Biochemist: The target is a DUF3284 domain-containing protein from Schleiferilactobacillus perolens.

Its sequence: MKQVSTKYKMKATPQRVYAVILAEQLRYFQFYDATVTELQQGTTIQTQLRTKTSRKLVPATMTITQLVQNAAFSSVVAYHGGAIAQTFALTACADGQTEVTYTEQNQFDDKRGDLNFDTVSLLYRFFYKRAVTKRLKKLAEIVENDSGDLQTGVARHA

The starting minibinder: SAVELHLRNIAFLMDEIEENKGVVEDDAEEEAEVKKLLRAMAANPTKENMKAIGDFVRPFAPSQAAGSAGFGGLHQ

Computed backbone of the complex, before any changes:
Amino acid sequence: MKQVSTKYKMKATPQRVYAVILAEQLRYFQFYDATVTELQQGTTIQTQLRTKTSRKLVPATMTITQLVQNAAFSSVVAYHGGAIAQTFALTACADGQTEVTYTEQNQFDDKRGDLNFDTVSLLYRFFYKRAVTKRLKKLAEIVENDSGDLQTGVARHA
Amino acid sequence: SAVELHLRNIAFLMDEIEENKGVVEDDAEEEAEVKKLLRAMAANPTKENMKAIGDFVRPFAPSQAAGSAGFGGLHQ
């Protein structure tokens, strides 16, 4: 099982950061299942994974595994070839900012050591850090925008 | 063919490097090192190199997927 983490500091309180994460995840869940009105441990949707190198949609099941208010948001995405555990962990900084630690754990089988190739690990860490940092920057833009409404964004759909 | 797929996967990774240019500060040296590695693997399509690239680009992490579920609708 491979685990990688990226940290990003945001100019907002853990309460604000958590609220944005929760709102964005709820919108994602509702896109796949309009009957979802809130997220809680065990909330599950049928979703799809698509990579940049594959034209095929891979069916997947996403389940919320942990919600700790203002502190942690975790989920697992399961598909035919494995599962990916994902966690946003929020840590309050002394300066009033929040350090977000995003962690992924891959659960596809690497017991034989095939995925311990130095090259695969180097490429994974390089591309992972940049891809996640880019998405964390987008999250930070939403979080740090005082004029933004996080929930439905109804007034912002213009 | 296997070599054609290998080269296509590497071209995709090169494109991704450009898409994420500047996302991490002061990464020009590391970026150049990774580009050199990818070019070398493209020029030398051994079974080991093709397996390494193929294993890397298979669907395995939301952070590598075009529509990462872990980040909700940030790119939708």

Structural biologist: Every structure here, and every gain, loss or tie in binding, is a computed estimate rather than a measurement.

Biochemist: With N20T, N49Y and D55N, would the binder hold the target more firmly?

Structural biologist: Yes, more firmly, by prediction. In the binder's first helix, N20 rests against target R130 and hydrogen-bonds to target K134; threonine keeps the R130 contact and moves the hydrogen bond there. In the third helix, position 49 has no stable partner before or after, and position 55 goes from grazing target L115 to grazing K111. The binder also shifts, and its E31 gains a salt bridge to R130. No single substitution can take the credit, and all three enter the working design.

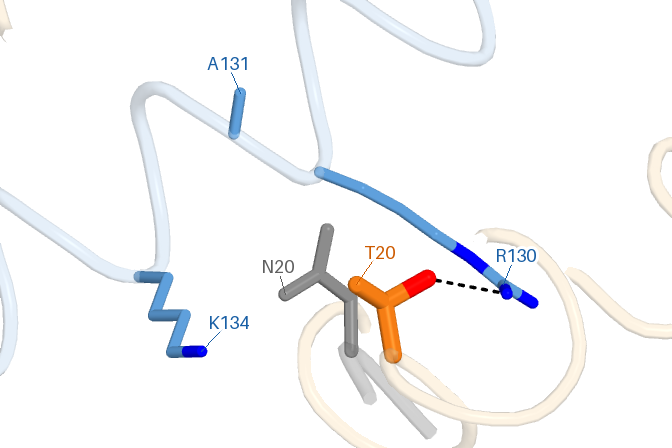
Binder N20T, with the old side chain in gray, the new one in orange and target R130, A131 and K134 in blue. Here and below, any dashes link polar atoms that lie close in one sampled model; the text counts only contacts that most of the models share.

Biochemist: P62L: good idea or bad idea for binding?

Structural biologist: Good idea; predicted affinity rises sharply. In the binder's third helix, proline lies against target E104. The binder repositions, and leucine settles among target L49, T51, V58 and Y79. That largely nonpolar patch probably suits it, and removing proline may also help the helix. Other contacts change too: binder E19 gains a salt bridge to target K52 and binder F56 reaches target Y128, while binder L38 draws away from target L123. P62L is carried forward.

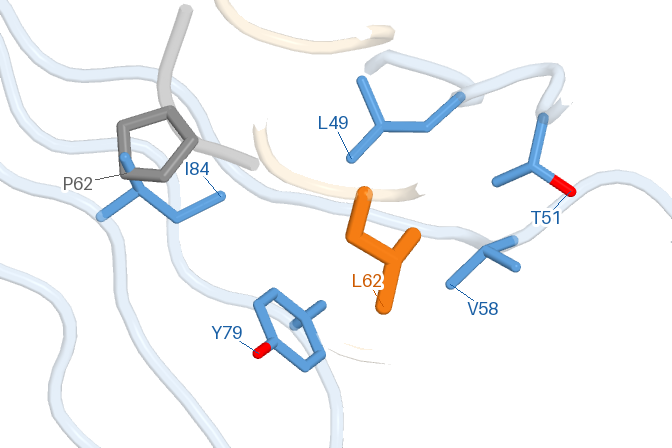
Binder P62L, with the old binder laid onto the new pose, beside target L49, T51, V58 and Y79.

Biochemist: Pick the word for the F56Y mutant's binding: stronger or weaker?

Structural biologist: Weaker, as modelled. Binder F56, in the third helix, nestles against target L123, Y124, F127 and Y128. Tyrosine adds a hydrogen bond to the L123 backbone but loses Y128. I infer that fitting a hydroxyl into this hydrophobic cluster costs more than the bond returns. The working design keeps phenylalanine.

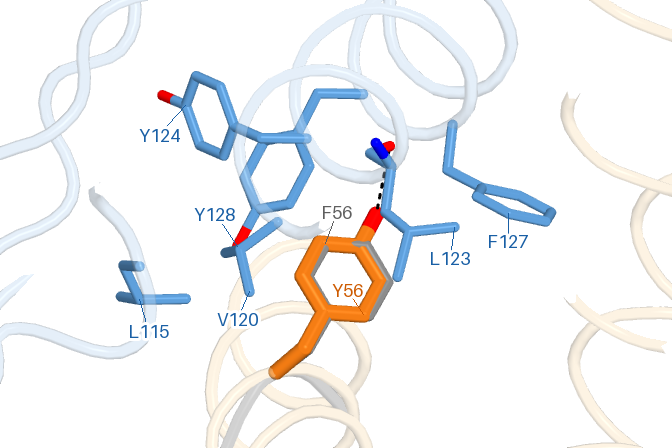
Binder F56Y with target L123, Y124, F127 and Y128.

Biochemist: Does F60H strengthen the binder's hold?

Structural biologist: No, predicted binding gets weaker. One turn along the helix, binder F60 touches target F127, Y128 and A131, with a backbone hydrogen bond to Y128. Histidine retains only F127, and the salt bridge from binder E16 to target K52 also goes. The smaller, more polar ring probably covers this surface poorly, so F60 stays.

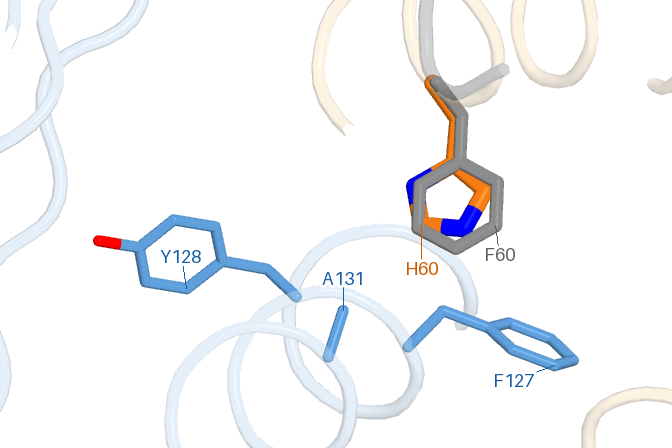
Binder F60H with target F127, Y128 and A131.

Biochemist: Would S63N tighten or loosen the grip?

Structural biologist: Neither, the prediction suggests. Binder S63, in the third helix, hydrogen-bonds to target E104 and R135. Asparagine bonds to E104 and N106 instead, and both side chains lean on target Y128. It looks like an even exchange of polar partners, and the working design keeps serine.

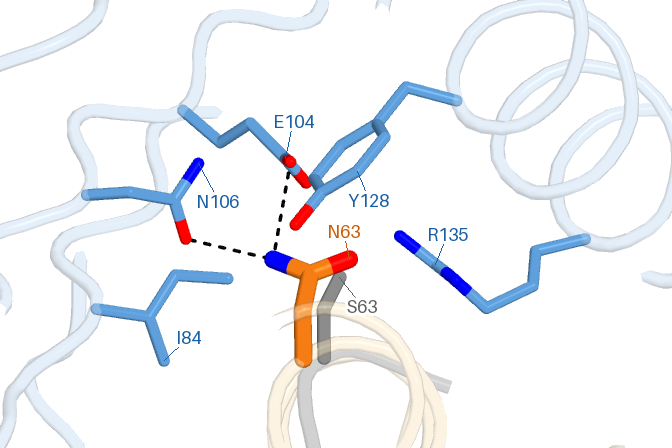
Binder S63N with target E104, N106, Y128 and R135.

Biochemist: If the binder carried F60Y, would it hold on more firmly?

Structural biologist: No, it is expected to hold less firmly. Tyrosine keeps target F127 and Y128, but loses the A131 contact and the backbone hydrogen bond to Y128. As with histidine, a ring bearing a polar group seems to fit less well, and phenylalanine stays.

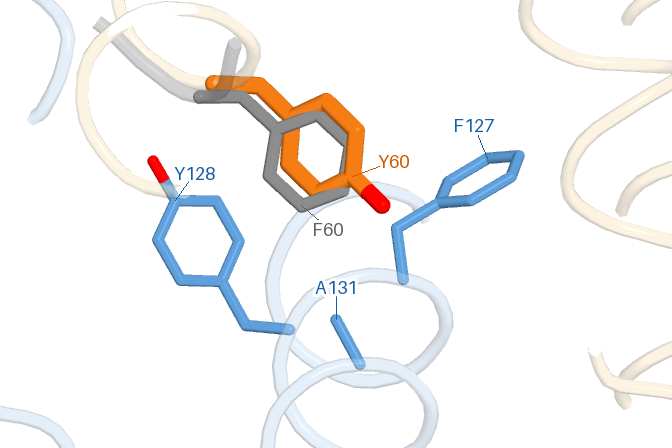
Binder F60Y with target F127, Y128 and A131.

Biochemist: L38N, L62R and A65L together: good idea or bad?

Structural biologist: Bad idea; predicted binding drops steeply. Beforehand, binder L38 in the second helix just brushes target L123 and F127, binder L62 occupies the patch around target Y79, and binder A65 meets target L49. The mutant cannot be placed reliably on the target, so its contacts are unknown. A charge in that nonpolar patch is a plausible cause, but either accompanying substitution could contribute. None is kept.

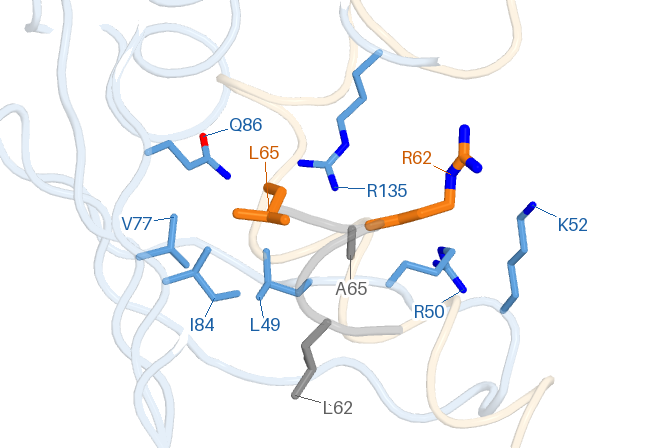
Binder L62R and A65L, with the mutant laid onto the earlier design's pose, near target L49, V77, I84 and Q86.

Biochemist: Stronger or weaker for R58I?

Structural biologist: Neither; the estimates are about equal. Binder R58, in the third helix, only skims target V58 and H80, while isoleucine lies against target F108. That new hydrophobic contact brings no clear benefit, so arginine remains.

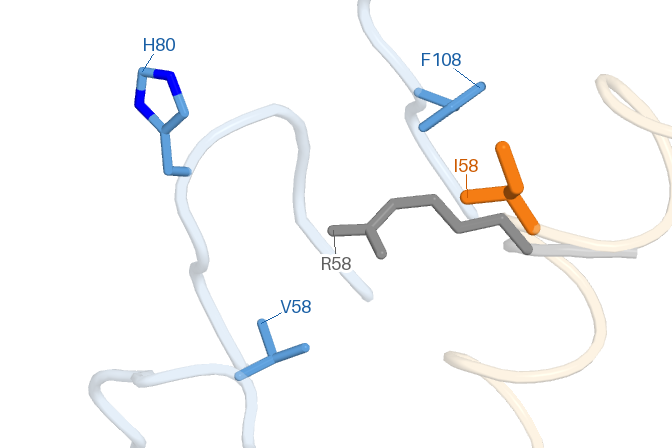
Binder R58I with target V58, H80 and F108.

Biochemist: Does A61T strengthen binding?

Structural biologist: No, computed binding stays roughly where it is. Binder A61, also in the third helix, touches target T51, and threonine reaches T53 as well. There seems to be room for a slightly larger side chain but little reward, and alanine stays.

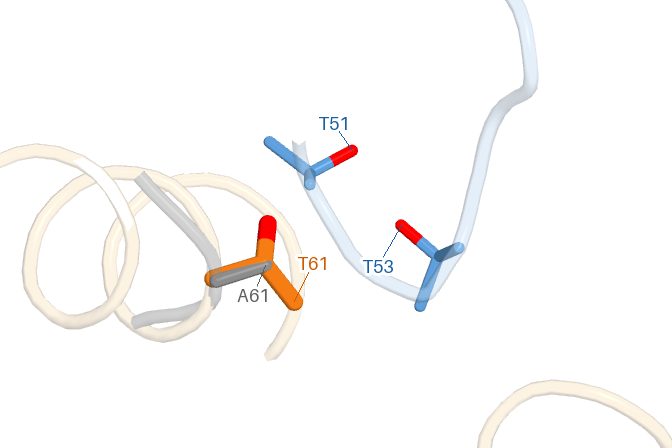
Binder A61T with target T51 and T53.

Biochemist: Would F71M tighten or loosen the hold?

Structural biologist: Likely neither, going by the prediction. Near the binder's C-terminus, F71 contacts target E24, F88 and L139. Methionine keeps F88 and L139, suggesting that a flexible hydrophobic chain can stand in for the ring. The working design retains F71.

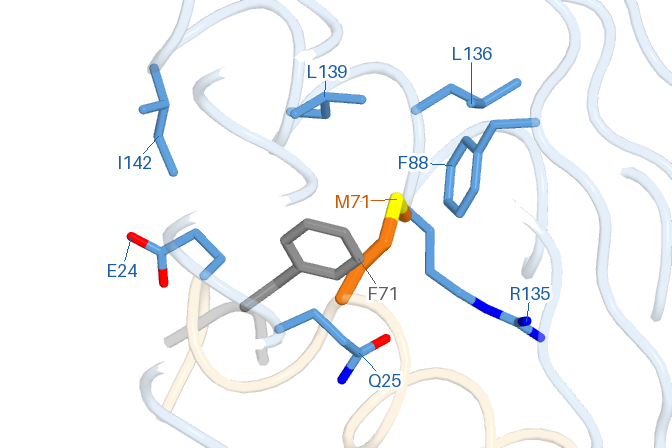
Binder F71M with target E24, F88 and L139.

Biochemist: With L62V, would the binder hold on more firmly?

Structural biologist: No, about as firmly as before, by prediction. Valine gives up target L49, T51 and V58, keeps Y79 and picks up I84. New hydrogen bonds, from binder R58 to the backbone of target H80 and from the binder's S63 backbone to target R135, may offset the shorter reach. Leucine stays.

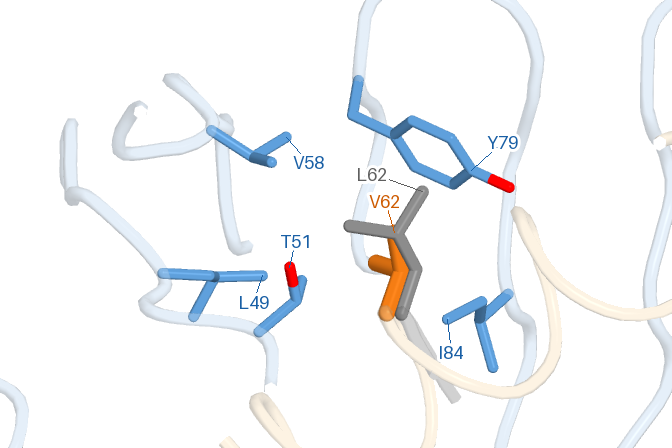
Binder L62V with target L49, T51, V58, Y79 and I84.

Biochemist: What about E16Q, K51N and F56A: good or bad for binding?

Structural biologist: Bad; modelled binding drops. In the binder's first helix, Q16 still touches target F127 but lacks the glutamate's salt bridge to target K52. In the third, position 51 loses its contact with target R112, and alanine at 56 keeps only target L123, leaving Y124, F127 and Y128. Losing either the ring or the charge pair could matter, but this mutant cannot separate them. It is set aside.

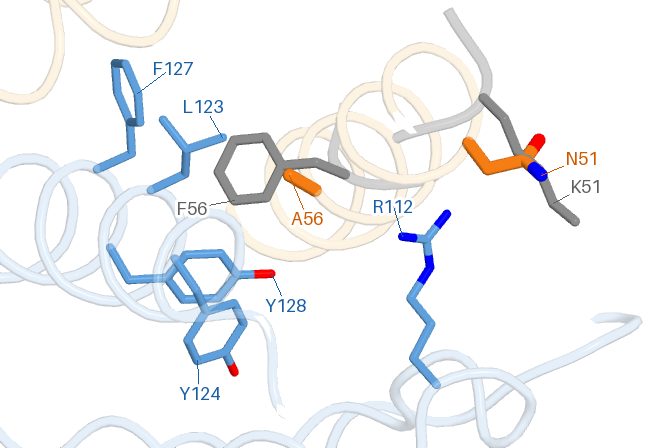
Binder F56A and K51N with target R112, L123, Y124, F127 and Y128.

Biochemist: Which word fits the mutant with L37E, F60L and S63I: stronger or weaker?

Structural biologist: Weaker, in the prediction. Binder L37, in the second helix, rests on target T119 and L123, and glutamate keeps only T119. Leucine at 60 holds only target F127. Isoleucine at 63 trades serine's hydrogen bonds for contact with target I84, N106 and F108. The result agrees with the other replacements of binder F60, though the blame may be shared. The working design is unchanged.

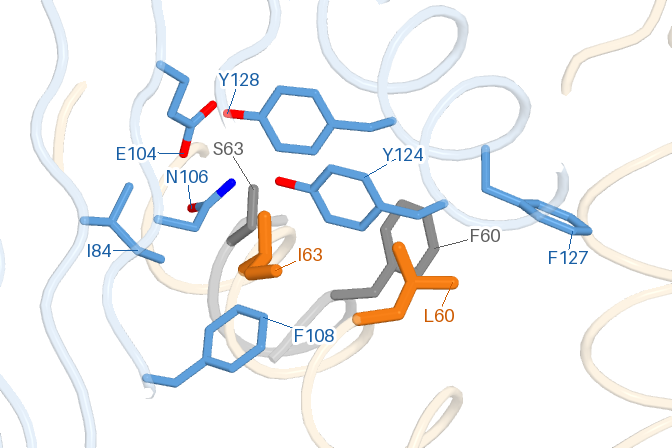
Binder S63I and F60L with target I84, N106, F108, F127 and Y128.

Biochemist: Do E33Y, V34W and L62V strengthen the hold?

Structural biologist: No, binding is predicted to weaken. In the binder's second helix, E33 touches target L122, whereas tyrosine finds no lasting partner. Tryptophan at 34 keeps target L122 and F126 and adds T119 and L123, but loses F127. Valine at 62 touches only target Y79. Since L62V alone is about neutral, I suspect the bulky second-helix pair, perhaps in combination with it. None is carried forward.

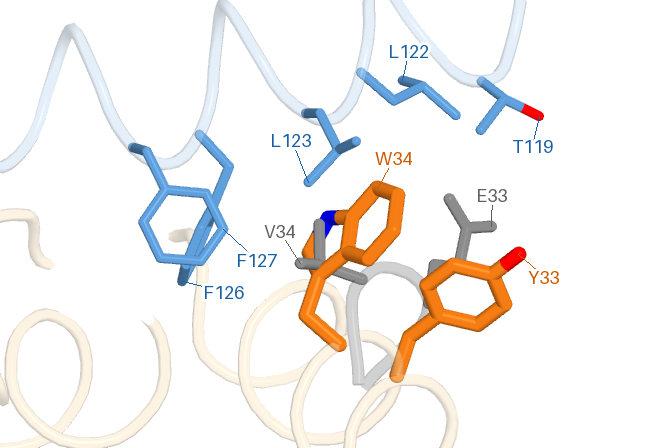
Binder V34W and E33Y with target T119, L122, L123, F126 and F127.

Biochemist: Would L62F tighten or loosen the grip?

Structural biologist: Neither, as computed. Phenylalanine meets target L49, T51, V58 and Y79, just as leucine does. Taken with valine, this suggests that the patch accepts hydrophobic side chains of quite different sizes. Leucine remains.

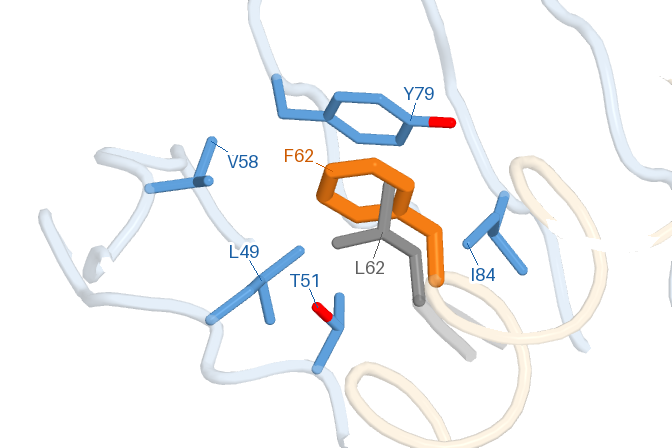
Binder L62F with target L49, T51, V58 and Y79.

Biochemist: Given P59D, would the binder hold the target more firmly?

Structural biologist: Yes, the predicted hold is firmer. Proline and aspartate at this third-helix position both lie against target F108, so that contact doesn't explain the gain. Nearby, binder A61 reaches target T53, and binder S63 meets F108 and hydrogen-bonds to target Y128 while releasing E104. Binder F60 loses its backbone bond to Y128, and binder L62 loses target L49. Removing proline may let the helix settle differently. P59D joins the working design.

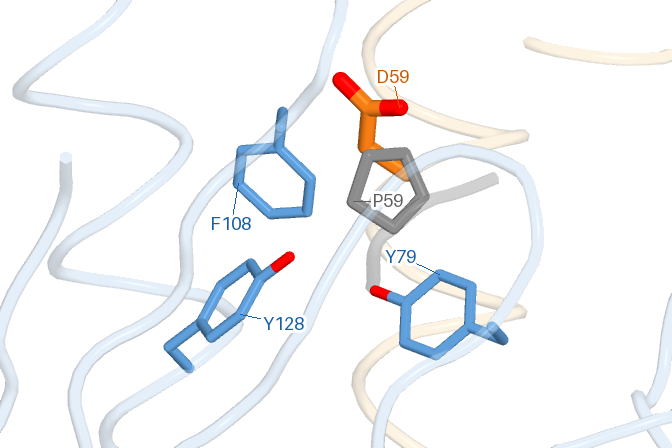
Binder P59D with target Y79, F108 and Y128.

Biochemist: Which design comes out best overall?

Structural biologist: The one carrying N20T, N49Y, D55N, P59D and P62L. It is predicted to bind far better than the start, with a confidently modelled interface.

Its sequence: SAVELHLRNIAFLMDEIEETKGVVEDDAEEEAEVKKLLRAMAANPTKEYMKAIGNFVRDFALSQAAGSAGFGGLHQ

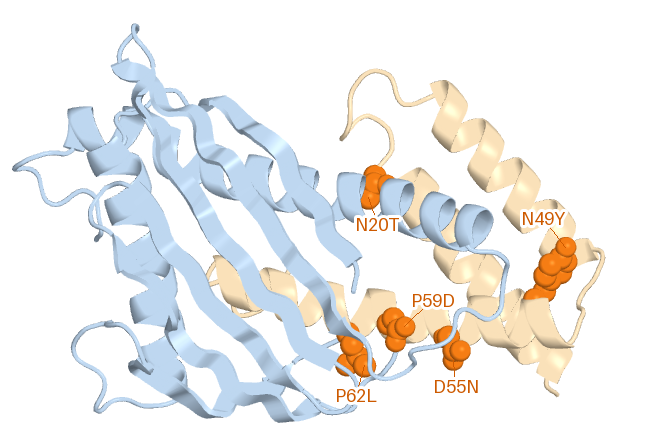
The whole final complex, with the target in pale blue, the binder in pale orange and side chains that differ from the start as orange spheres.

Biochemist: So what does this target want from a binder?

Structural biologist: The predictions favor hydrophobic cover for the target helix running through L123, F127, Y128 and A131. Phenylalanines at binder positions 56 and 60 supply it, with binder L13, I17, V34 and L37 alongside. Binder position 62 does best with a hydrophobic side chain against target Y79, whether leucine, valine or phenylalanine, and position 71 takes phenylalanine or methionine against target F88 and L139.

Around that core, the favored design pairs binder E16 and E19 with target K52, and binder T20, D27 and E31 with target R130. Binder position 63 accepts a small hydrogen-bonding residue, serine or asparagine.

The predictions argue against proline at binder positions 59 and 62, tyrosine at 56, and tyrosine or histidine at 60. With less certainty, because these substitutions come in groups, they also disfavor charge at 37 or 62, loss of the charge at 16, bulky aromatics at 33 and 34, and smaller aliphatic side chains at 56 and 60.